# Tuning an antibody against a Kwoniella ubiquitin-like protein

The target is a ubiquitin-like domain-containing protein from Kwoniella.

Target sequence: MSGCVRGQTLVEQVHLYFIEYRHNGSYTYRHSWDGCISALSPLRFIFERWAGEEHCGESFENFHFRVKNPTVGRTLTGDESCRDLDIHSGTRIYIARISGTETGNPE

Starting antibody Fv, numbered sequentially along each chain: VH: EVQLQQSGAELVRPGALVKLSCKASGFSITSYEMHWVKQRPEQGLELIGWINANSGRTIYDPKFQDKASITADTSSNTAYLQLSSLTSEDTAVYYCARRQFARLAYWGQGTTLTVSS VL: DIKMTQSPSSMSASLGESVTITCKASRDIDGYVSWYQQKPWKSPKTLIYYADKLEDGVPSRFSGSGSGQDYSLTISSLESDDTATYYCLQSYDHRLTFGSGTKLELK

A model of the two together, with the target as the first chain:
């Protein structure tokens, strides 16, 4: 099993990998997170789960999410589903903070 | 410590306009959705709408689309709720709240608005 | 818009008993339900989020369950301090909606 929970769900579950490049001083490193979402659910729900676990529940709208592949490079709004975009398990989603967004931690 | 401090009680006449404030401390309002919630006397909770103070994007419940205007001032870390054309139906406690992953995790103390002739 | 049908509207129970409050959504909301406790003249307090996750500082005698359209809050080992009104909230849609509330009184 690729990490998605099997249960009483009647709709295909899609296992996605979220890749964020983070900085530690001068060095950039790759951080990954993975999760599952129904193929019919808006992607914003897994974006929010990612932000919840990885950024203390910050608004996911402060980040952009991109699917990188040889034929389609696009920024996702989060209102699309995996089925809308023909996204299947194993797909990588690349994340970057939107310029001018939150730069501080809680005071 | 995360805190939301709301402005004081208001007593206003019908037809007036009022602007309620919610000052955040312990976090930047640009990082989290800021929500406004209405509660009439002995009634349930109703969402008015919310703002992403980073982008300025707002979402309103249709019942409040022509009643409410939500804004934010990032330099003072304060969210605002403006209510126009006040009637007795607007008499309520108004709460601000901060969303954190799938819930409204932090709430202000509420502001009582009374609309009276 | 998503309607949350909460029941019962009020209930009485004895100390030490267990009670269950339910919310039914007008559509599948994929676990995007949170539960709030509100005492007179006080702000609501988060108890449960994402269907079954316990908020920090909330006693474990509060628990949530459900999936799809059907969700429940269970309060076990009731204490007098549990006298309050309880609300569910869906956060599946951009326009969040509350249930109508359940007033719980201890005998």
């Amino acid at each position: 099993m690729s990490g998605c929970v099997r249960g009483q769900t009647l709709v295909e579950q899609v296992h996605l990998y979220f890749i964020e490049y983070r900085h530690n001083g001068s060095y950039t490193y790759r951080h990954s997170w993975d999760g599952c979402i129904s193929a019919l659910s808006p992607l914003r729900f897994i974006f929010e789960r990612w932000a919840g676990e990885e950024h203390c529940g910050e608004s996911f709208e402060n980040f952009h999410f991109r699917v990188k592949n040889p034929t389609v490079g696009r920024t996702l709004t989060g209102d699309e589903s995996c089925r809308d975009l023909d996204i299947h398990s194993g797909t990588r989603i690349y994340i970057a903070r939107i310029s001018g967004t939150e730069t501080g931690n809680p005071e | 410590e995360v805190q939301l401090q709301q402005s004081g009680a208001e007593l206003v006449r019908p037809g007036a306009l009022v602007k309620l404030s919610c000052k955040a401390s312990g976090f930047s309002i640009t990082s989290y959705e800021m929500h406004w919630v209405k509660q009439r006397p002995e009634q349930g909770l109703e969402l008015i709408g919310w703002i992403n103070a980073n982008s300025g994007r707002t979402i309103y419940d249709p019942k409040f689309q022509d009643k409410a205007s939500i804004t934010a001032d990032t330099s003072s870390n304060t969210a605002y709720l403006q209510l126009s054309s006040l009637t007795s139906e607007d008499t309520a406690v108004y709460y601000c709240a901060r969303r954190q992953f799938a819930r409204l995790a932090y709430w202000g103390q509420g502001t009582t608005l009374t609309v009276s002739s | 818009d998503i309607k949350m049908t909460q029941s019962p509207s009020s209930m009485s129970a004895s100390l030490g008993e267990s009670v269950t409050i339910t919310c039914k959504a007008s559509r599948d909301i994929d676990g995007y339900v949170s539960w709030y406790q509100q005492k007179p003249w006080k702000s609501p307090k988060t108890l449960i989020y994402y269907a079954d996750k316990l908020e920090d500082g909330v006693p474990s005698r509060f628990s949530g369950s459900g999936s799809g359209q059907d969700y429940s809050l269970t309060i076990s080992s009731l204490e007098s301090d549990d006298t309050a009104t309880y609300y569910c909230l869906q956060s599946y849609d951009h326009r969040l909606t509350f249930g109508s509330g359940t007033k719980l009184e201890l005998k």

Every structure and outcome here comes from computational prediction, and no affinity has been measured.

## Round 1

Heavy Ser28 has no lasting target contact, while light Tyr92 rests against target Phe45 and hydrogen-bonds through its backbone to Arg44. Is heavy Ser28Thr/light Tyr92Arg a gain-of-affinity change?

Prediction: No, it sharply reduces affinity.

No reliable binding pose emerges. Arginine may be unwelcome near target Arg44, though neither mutation is tested alone. The starting design remains the incumbent, the best so far.

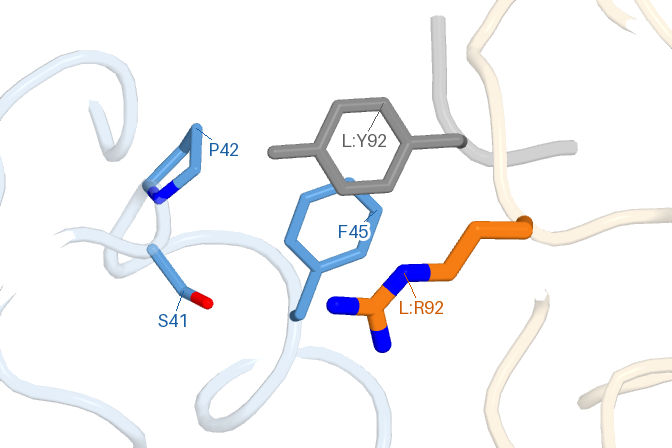
Light Tyr92Arg, old side chain gray and new orange, with target Ser41, Pro42 and Phe45 in blue. Only one of the repeated predictions is pictured each time, with dashes for its possible hydrogen bonds; the text goes by what most predictions agree on, which may be fewer bonds.

## Round 2

Heavy Asn54 hydrogen-bonds to target Asn62 and touches Thr101. Light Tyr32 lies against target Phe45 and hydrogen-bonds to its backbone. What verdict describes the binding consequence of heavy Asn54Gly/light Tyr32Phe?

Prediction: Decline.

The drop is large, with no trustworthy pose to explain it. Both mutations remove hydrogen-bonding groups, and glycine may also loosen its loop.

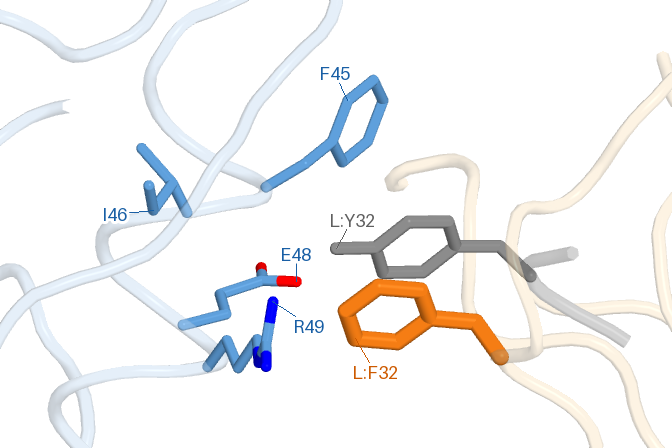
Light Tyr32Phe with target Phe45, Ile46, Glu48 and Arg49.

## Round 3

Heavy Ser31 touches target Glu58 and pairs backbones with Ser59, while light His94 hydrogen-bonds to target Asp79. Does heavy Ser31Arg/light His94Tyr improve binding?

Prediction: Yes.

Those contacts survive. Heavy Arg31 adds a salt bridge to target Glu58, and light Tyr94 adds packing against target Arg44 and Asp79. Charge pairing, the larger ring or both could be responsible. Both mutations enter the incumbent.

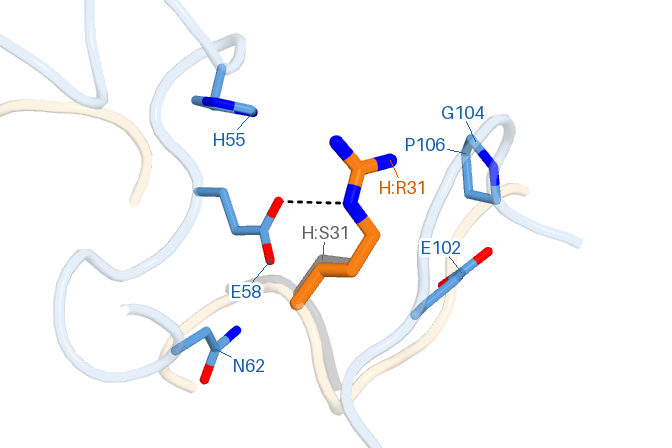
Heavy Ser31Arg with target residues including His55, Glu58 and Asn62.

## Round 4

Heavy Phe27 grazes target Glu107. Heavy Tyr32 covers target Gly57 and Glu58 and hydrogen-bonds to the Cys56 backbone. Is heavy Phe27His/Tyr32Phe a gain-of-affinity change?

Prediction: Yes, affinity improves.

Heavy His27 makes no persistent contact, and Phe32 keeps the packing without the hydrogen bond. Heavy Arg31 now bonds to the target His55 backbone, while heavy Glu33 and Asn54 settle against target Ser59 and Asn62, respectively. A better-seated loop may outweigh the lost bond. Both mutations carry forward.

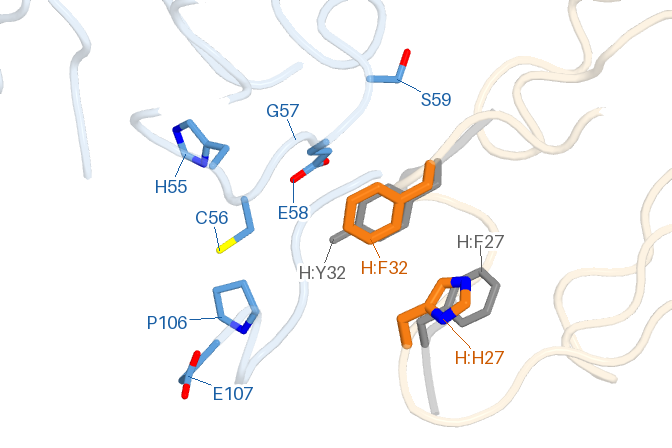
Heavy Phe27His/Tyr32Phe with target His55 through Ser59 and Glu107.

## Round 5

Heavy Glu33 touches and hydrogen-bonds to target Ser59, close to the similarly charged Glu61. Light Tyr32 leans on target Phe45. What does heavy Glu33Ser/light Tyr32Ser mean for binding?

Prediction: Decline.

Heavy Ser33 loses steady contact, and light Ser32 only brushes target Phe45. Serine seems too short at one or both sites, whatever repulsion it relieves.

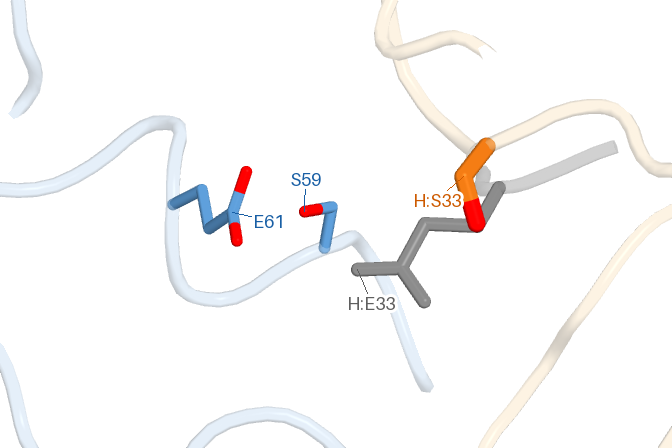
Heavy Glu33Ser with target Ser59 and Glu61.

## Round 6

The heavy Thr30 backbone hydrogen-bonds to target Asn62, and heavy Asn54 sits against target Asn62 and Thr101. Does heavy Thr30Ala/Asn54Ser improve binding?

Prediction: No, it makes binding worse.

Heavy Ala30 retains the backbone bond, while Ser54 trades packing against target Asn62 for a hydrogen bond. Farther away, heavy Ala102 loses its backbone bond to target Glu48, so the cost may be indirect.

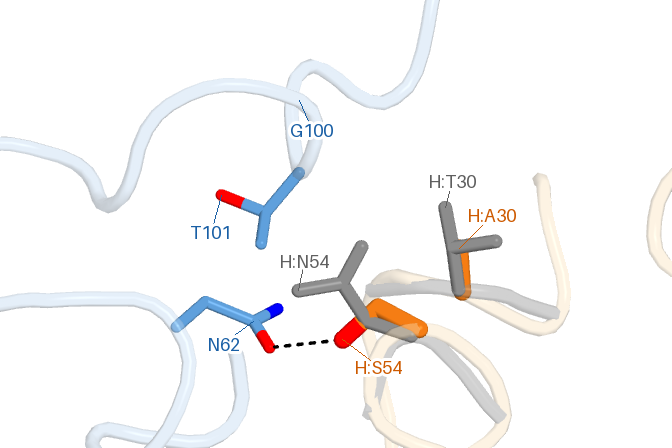
Heavy Thr30Ala/Asn54Ser with target Asn62, Gly100 and Thr101.

## Round 7

Heavy Asn52 hydrogen-bonds to target Ser59 and Asn62. Light Tyr94 lies along target Arg44 and bonds to Asp79. Is heavy Asn52Leu/light Tyr94Arg a gain-of-affinity change?

Prediction: No, affinity is essentially unchanged.

Heavy Leu52 nestles against target Ser59, Glu61 and Asn62, and light Arg94 forms a salt bridge with Glu61. These gains plausibly offset the lost hydrogen bonds. The incumbent stays.

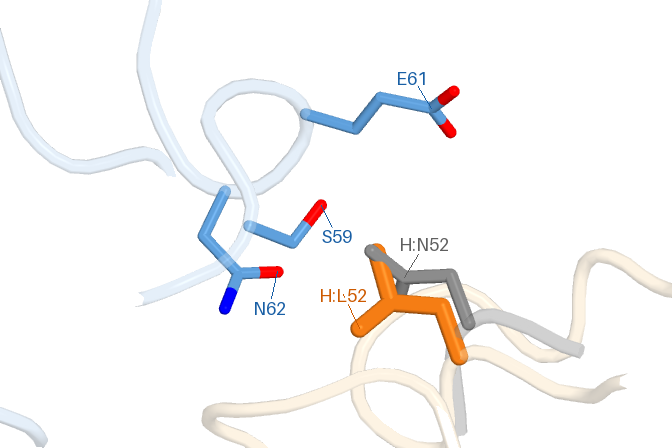
Heavy Asn52Leu with target Ser59, Glu61 and Asn62.

## Round 8

Heavy Glu33 engages target Ser59, and light Tyr94 spans target Arg44 and Asp79. Which word captures the binding effect of heavy Glu33Asn/light Tyr94Trp?

Prediction: Decline.

Heavy Asn33 keeps the hydrogen bond to target Ser59 but loses the packing. Light Trp94 contacts target Arg44 and Phe60 without bonding to Asp79. The extra aromatic surface apparently cannot cover these losses.

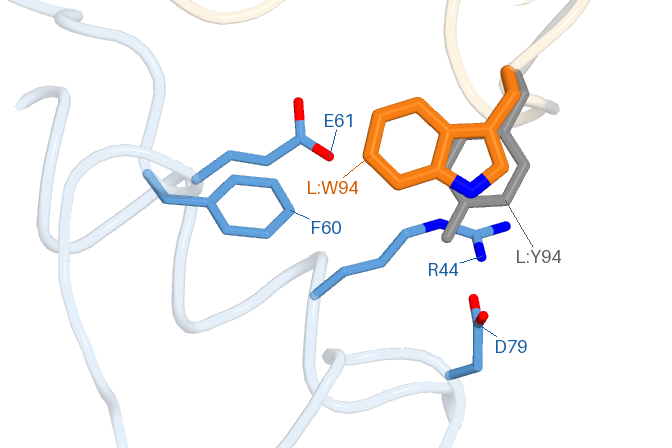
Light Tyr94Trp with target Arg44, Phe60, Glu61 and Asp79.

## Round 9

Heavy Phe32 covers target Gly57 and Glu58, and heavy Gln100 hydrogen-bonds to the target Cys56 backbone. Does heavy Phe32Tyr/Gln100Lys improve binding?

Prediction: No, it weakens binding.

Tyrosine packs as phenylalanine does, while lysine leaves target Cys56 for a salt bridge with Glu107. Hydrogen bonds to target His55 and Glu48 also disappear. A bridge to the target's possibly mobile terminus may be poor compensation.

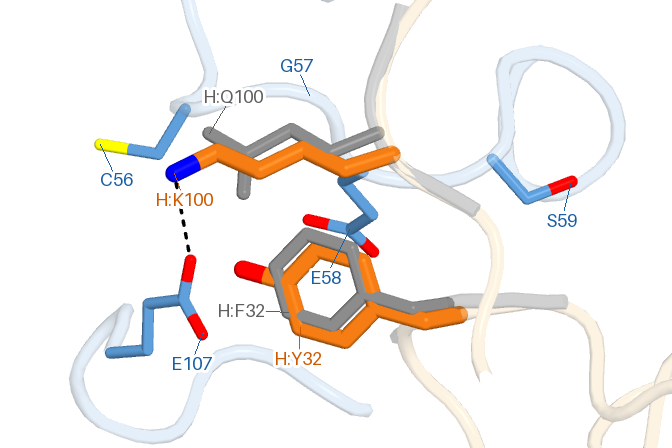
Heavy Phe32Tyr/Gln100Lys with target Cys56 through Ser59 and Glu107.

## Round 10

Heavy Phe32 rests on target Gly57 and Glu58, while light Tyr92 contacts target Arg44 and Phe45. Is heavy Phe32Tyr/light Tyr92Asp a gain-of-affinity change?

Prediction: No, affinity falls steeply.

There is no dependable pose to inspect. Together with round 1, this suggests that either charge is costly beside hydrophobic target Phe45, although the heavy mutation may contribute.

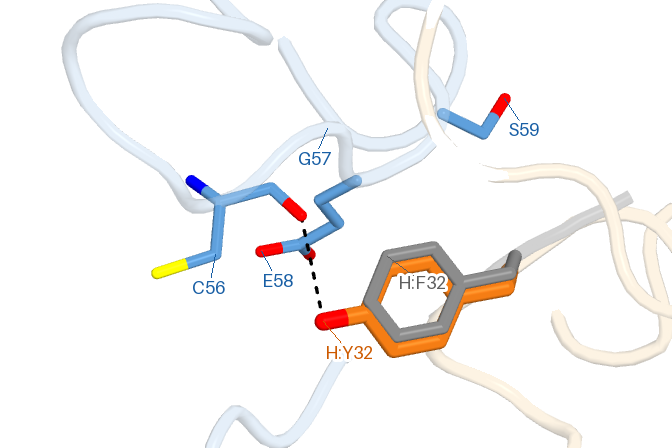
Heavy Phe32Tyr with target Cys56 through Ser59.

## Round 11

Heavy Asn54 touches target Asn62 and Thr101, and light Tyr94 meets target Arg44 and Asp79. What is the binding consequence of heavy Asn54Ile/light Tyr94Glu?

Prediction: Decline.

The loss is large, and the antibody shifts. Heavy Ile54 retains only target Thr101, light Glu94 lands near target Glu61, and light Tyr92 loses its bond to target Arg44. Repulsion between the glutamates is a plausible contributor.

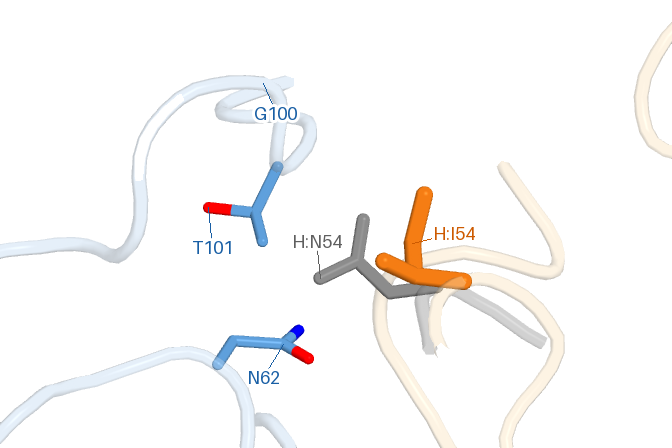
Heavy Asn54Ile with target Asn62, Gly100 and Thr101.

## Round 12

Heavy Phe32 and Glu33 together line target Gly57, Glu58 and Ser59. Does heavy Phe32Asn/Glu33Gln improve binding?

Prediction: No, binding gets worse.

Heavy Asn32 hydrogen-bonds to the target Gly57 backbone, and heavy Gln33 touches and bonds to target Glu61. Heavy Asn52 also switches to Glu61, abandoning target Ser59 and Asn62. The new polar contacts seem worth less than the ring packing and bonds they replace.

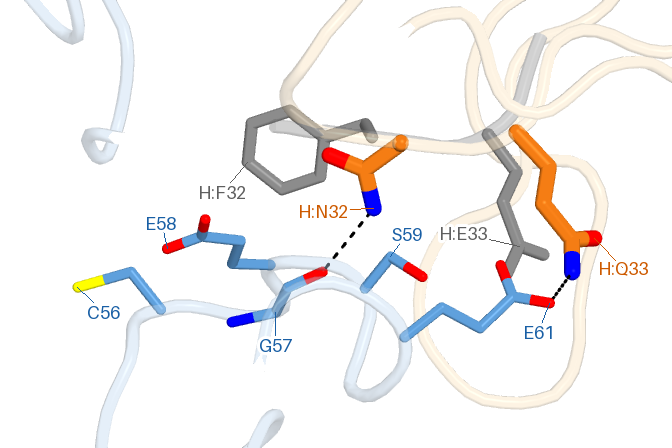
Heavy Phe32Asn/Glu33Gln with target Cys56 through Ser59 and Glu61.

## Round 13

Heavy Asn54 abuts target Asn62 and Thr101, while light Tyr92 touches target Phe45 and bonds to Arg44. Is heavy Asn54Ala/light Tyr92Pro a gain-of-affinity change?

Prediction: No, affinity is about the same.

Heavy Ala54 still reaches target Thr101, and light Pro92 preserves both of tyrosine's contacts. The bond to target Arg44 uses the antibody backbone, which may explain why the ring is dispensable. Neither mutation is kept.

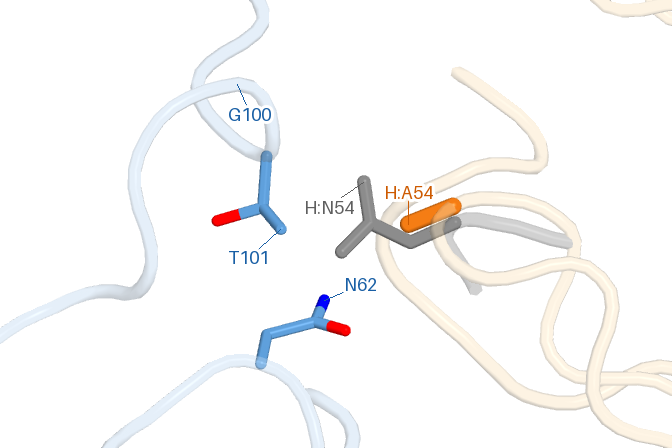
Heavy Asn54Ala with target Asn62, Gly100 and Thr101.

## Round 14

Heavy Thr30 bonds through its backbone to target Asn62, and light Tyr32 presses against target Phe45. What verdict sums up binding after heavy Thr30Asn/light Tyr32Phe?

Prediction: Decline.

Both new residues preserve those interactions. Heavy Glu33 loses its packing against target Ser59, but the contacts offer no clear explanation.

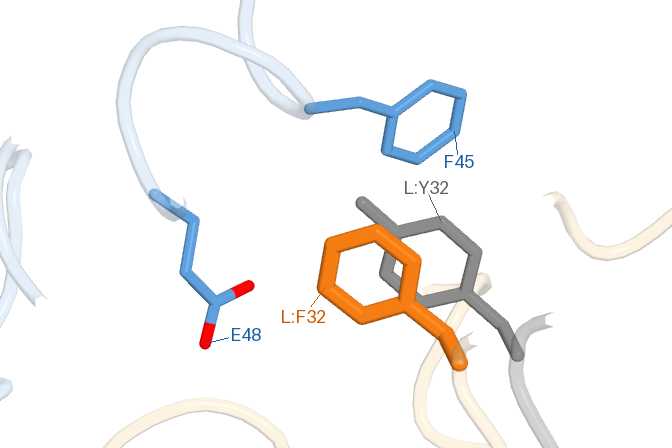
Light Tyr32Phe with target Phe45 and Glu48.

## Round 15

Light Tyr50 skims target Arg6, and light Tyr92 engages target Arg44 and Phe45. Does light Tyr50Gly/Tyr92Ser improve binding?

Prediction: No, it's roughly neutral.

Light Gly50 has no stable contact, while Ser92 maintains the backbone bond and the packing. Neither ring appears essential, and the incumbent stands.

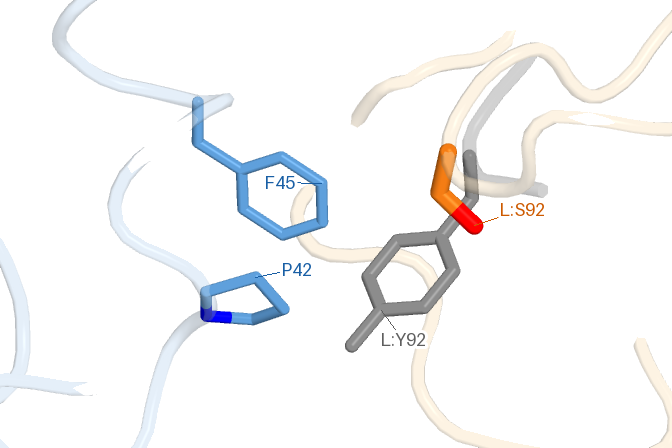
Light Tyr92Ser with target Pro42 and Phe45.

## Round 16

The heavy Ala102 backbone hydrogen-bonds to target Glu48, and light Asp30 forms a salt bridge with target Arg6. What effect does heavy Ala102Ser/light Asp30Glu have on binding?

Prediction: None.

Heavy Ser102 scarcely reaches target Glu48, and light Glu30 bonds to target Ser41 instead of Arg6. A new backbone bond between heavy Phe101 and target Gly57 may roughly balance the losses. The incumbent holds.

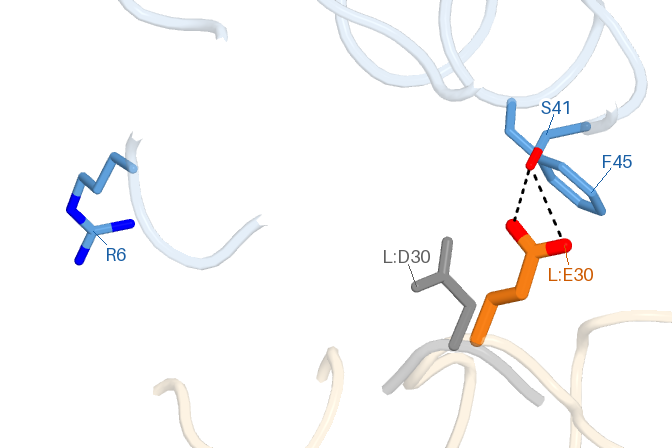
Light Asp30Glu with target Arg6, Ser41 and Phe45.

## What the predictions favor

The best design comes from round 4 and carries heavy Phe27His/Ser31Arg/Tyr32Phe with light His94Tyr. Its predicted binding is far better than the starting antibody's, with moderate confidence in the modelled interface.

Final sequence: VH: EVQLQQSGAELVRPGALVKLSCKASGHSITRFEMHWVKQRPEQGLELIGWINANSGRTIYDPKFQDKASITADTSSNTAYLQLSSLTSEDTAVYYCARRQFARLAYWGQGTTLTVSS VL: DIKMTQSPSSMSASLGESVTITCKASRDIDGYVSWYQQKPWKSPKTLIYYADKLEDGVPSRFSGSGSGQDYSLTISSLESDDTATYYCLQSYDYRLTFGSGTKLELK

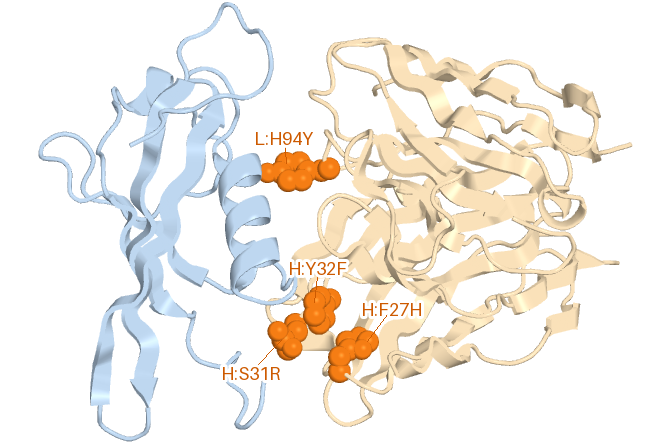
The final complex, with the target pale blue, the antibody pale orange and mutated side chains as orange spheres.

Because mutations come in pairs, preferences at single positions are inferences. Along target His55 to Asn62, the predictions favor a positive heavy Arg31, an aromatic Phe32 and, despite the nearby negative charge, Glu33. Heavy Thr30, Asn52, Asn54, Arg57 and Gln100 support that patch, while heavy Arg99, Phe101 and Ala102 meet target Glu48 with charge, packing and a backbone bond.

Around target Arg44, Phe45 and Asp79, they favor tyrosines at light 32 and 94, although arginine is tolerated at 94 alongside heavy Leu52. Light 92 accepts uncharged tyrosine, proline or serine.

The predictions argue against charge at light 92, an acid at light 94, glycine or isoleucine at heavy 54, and trading aromatic packing at either chain's position 32 for a small polar side chain.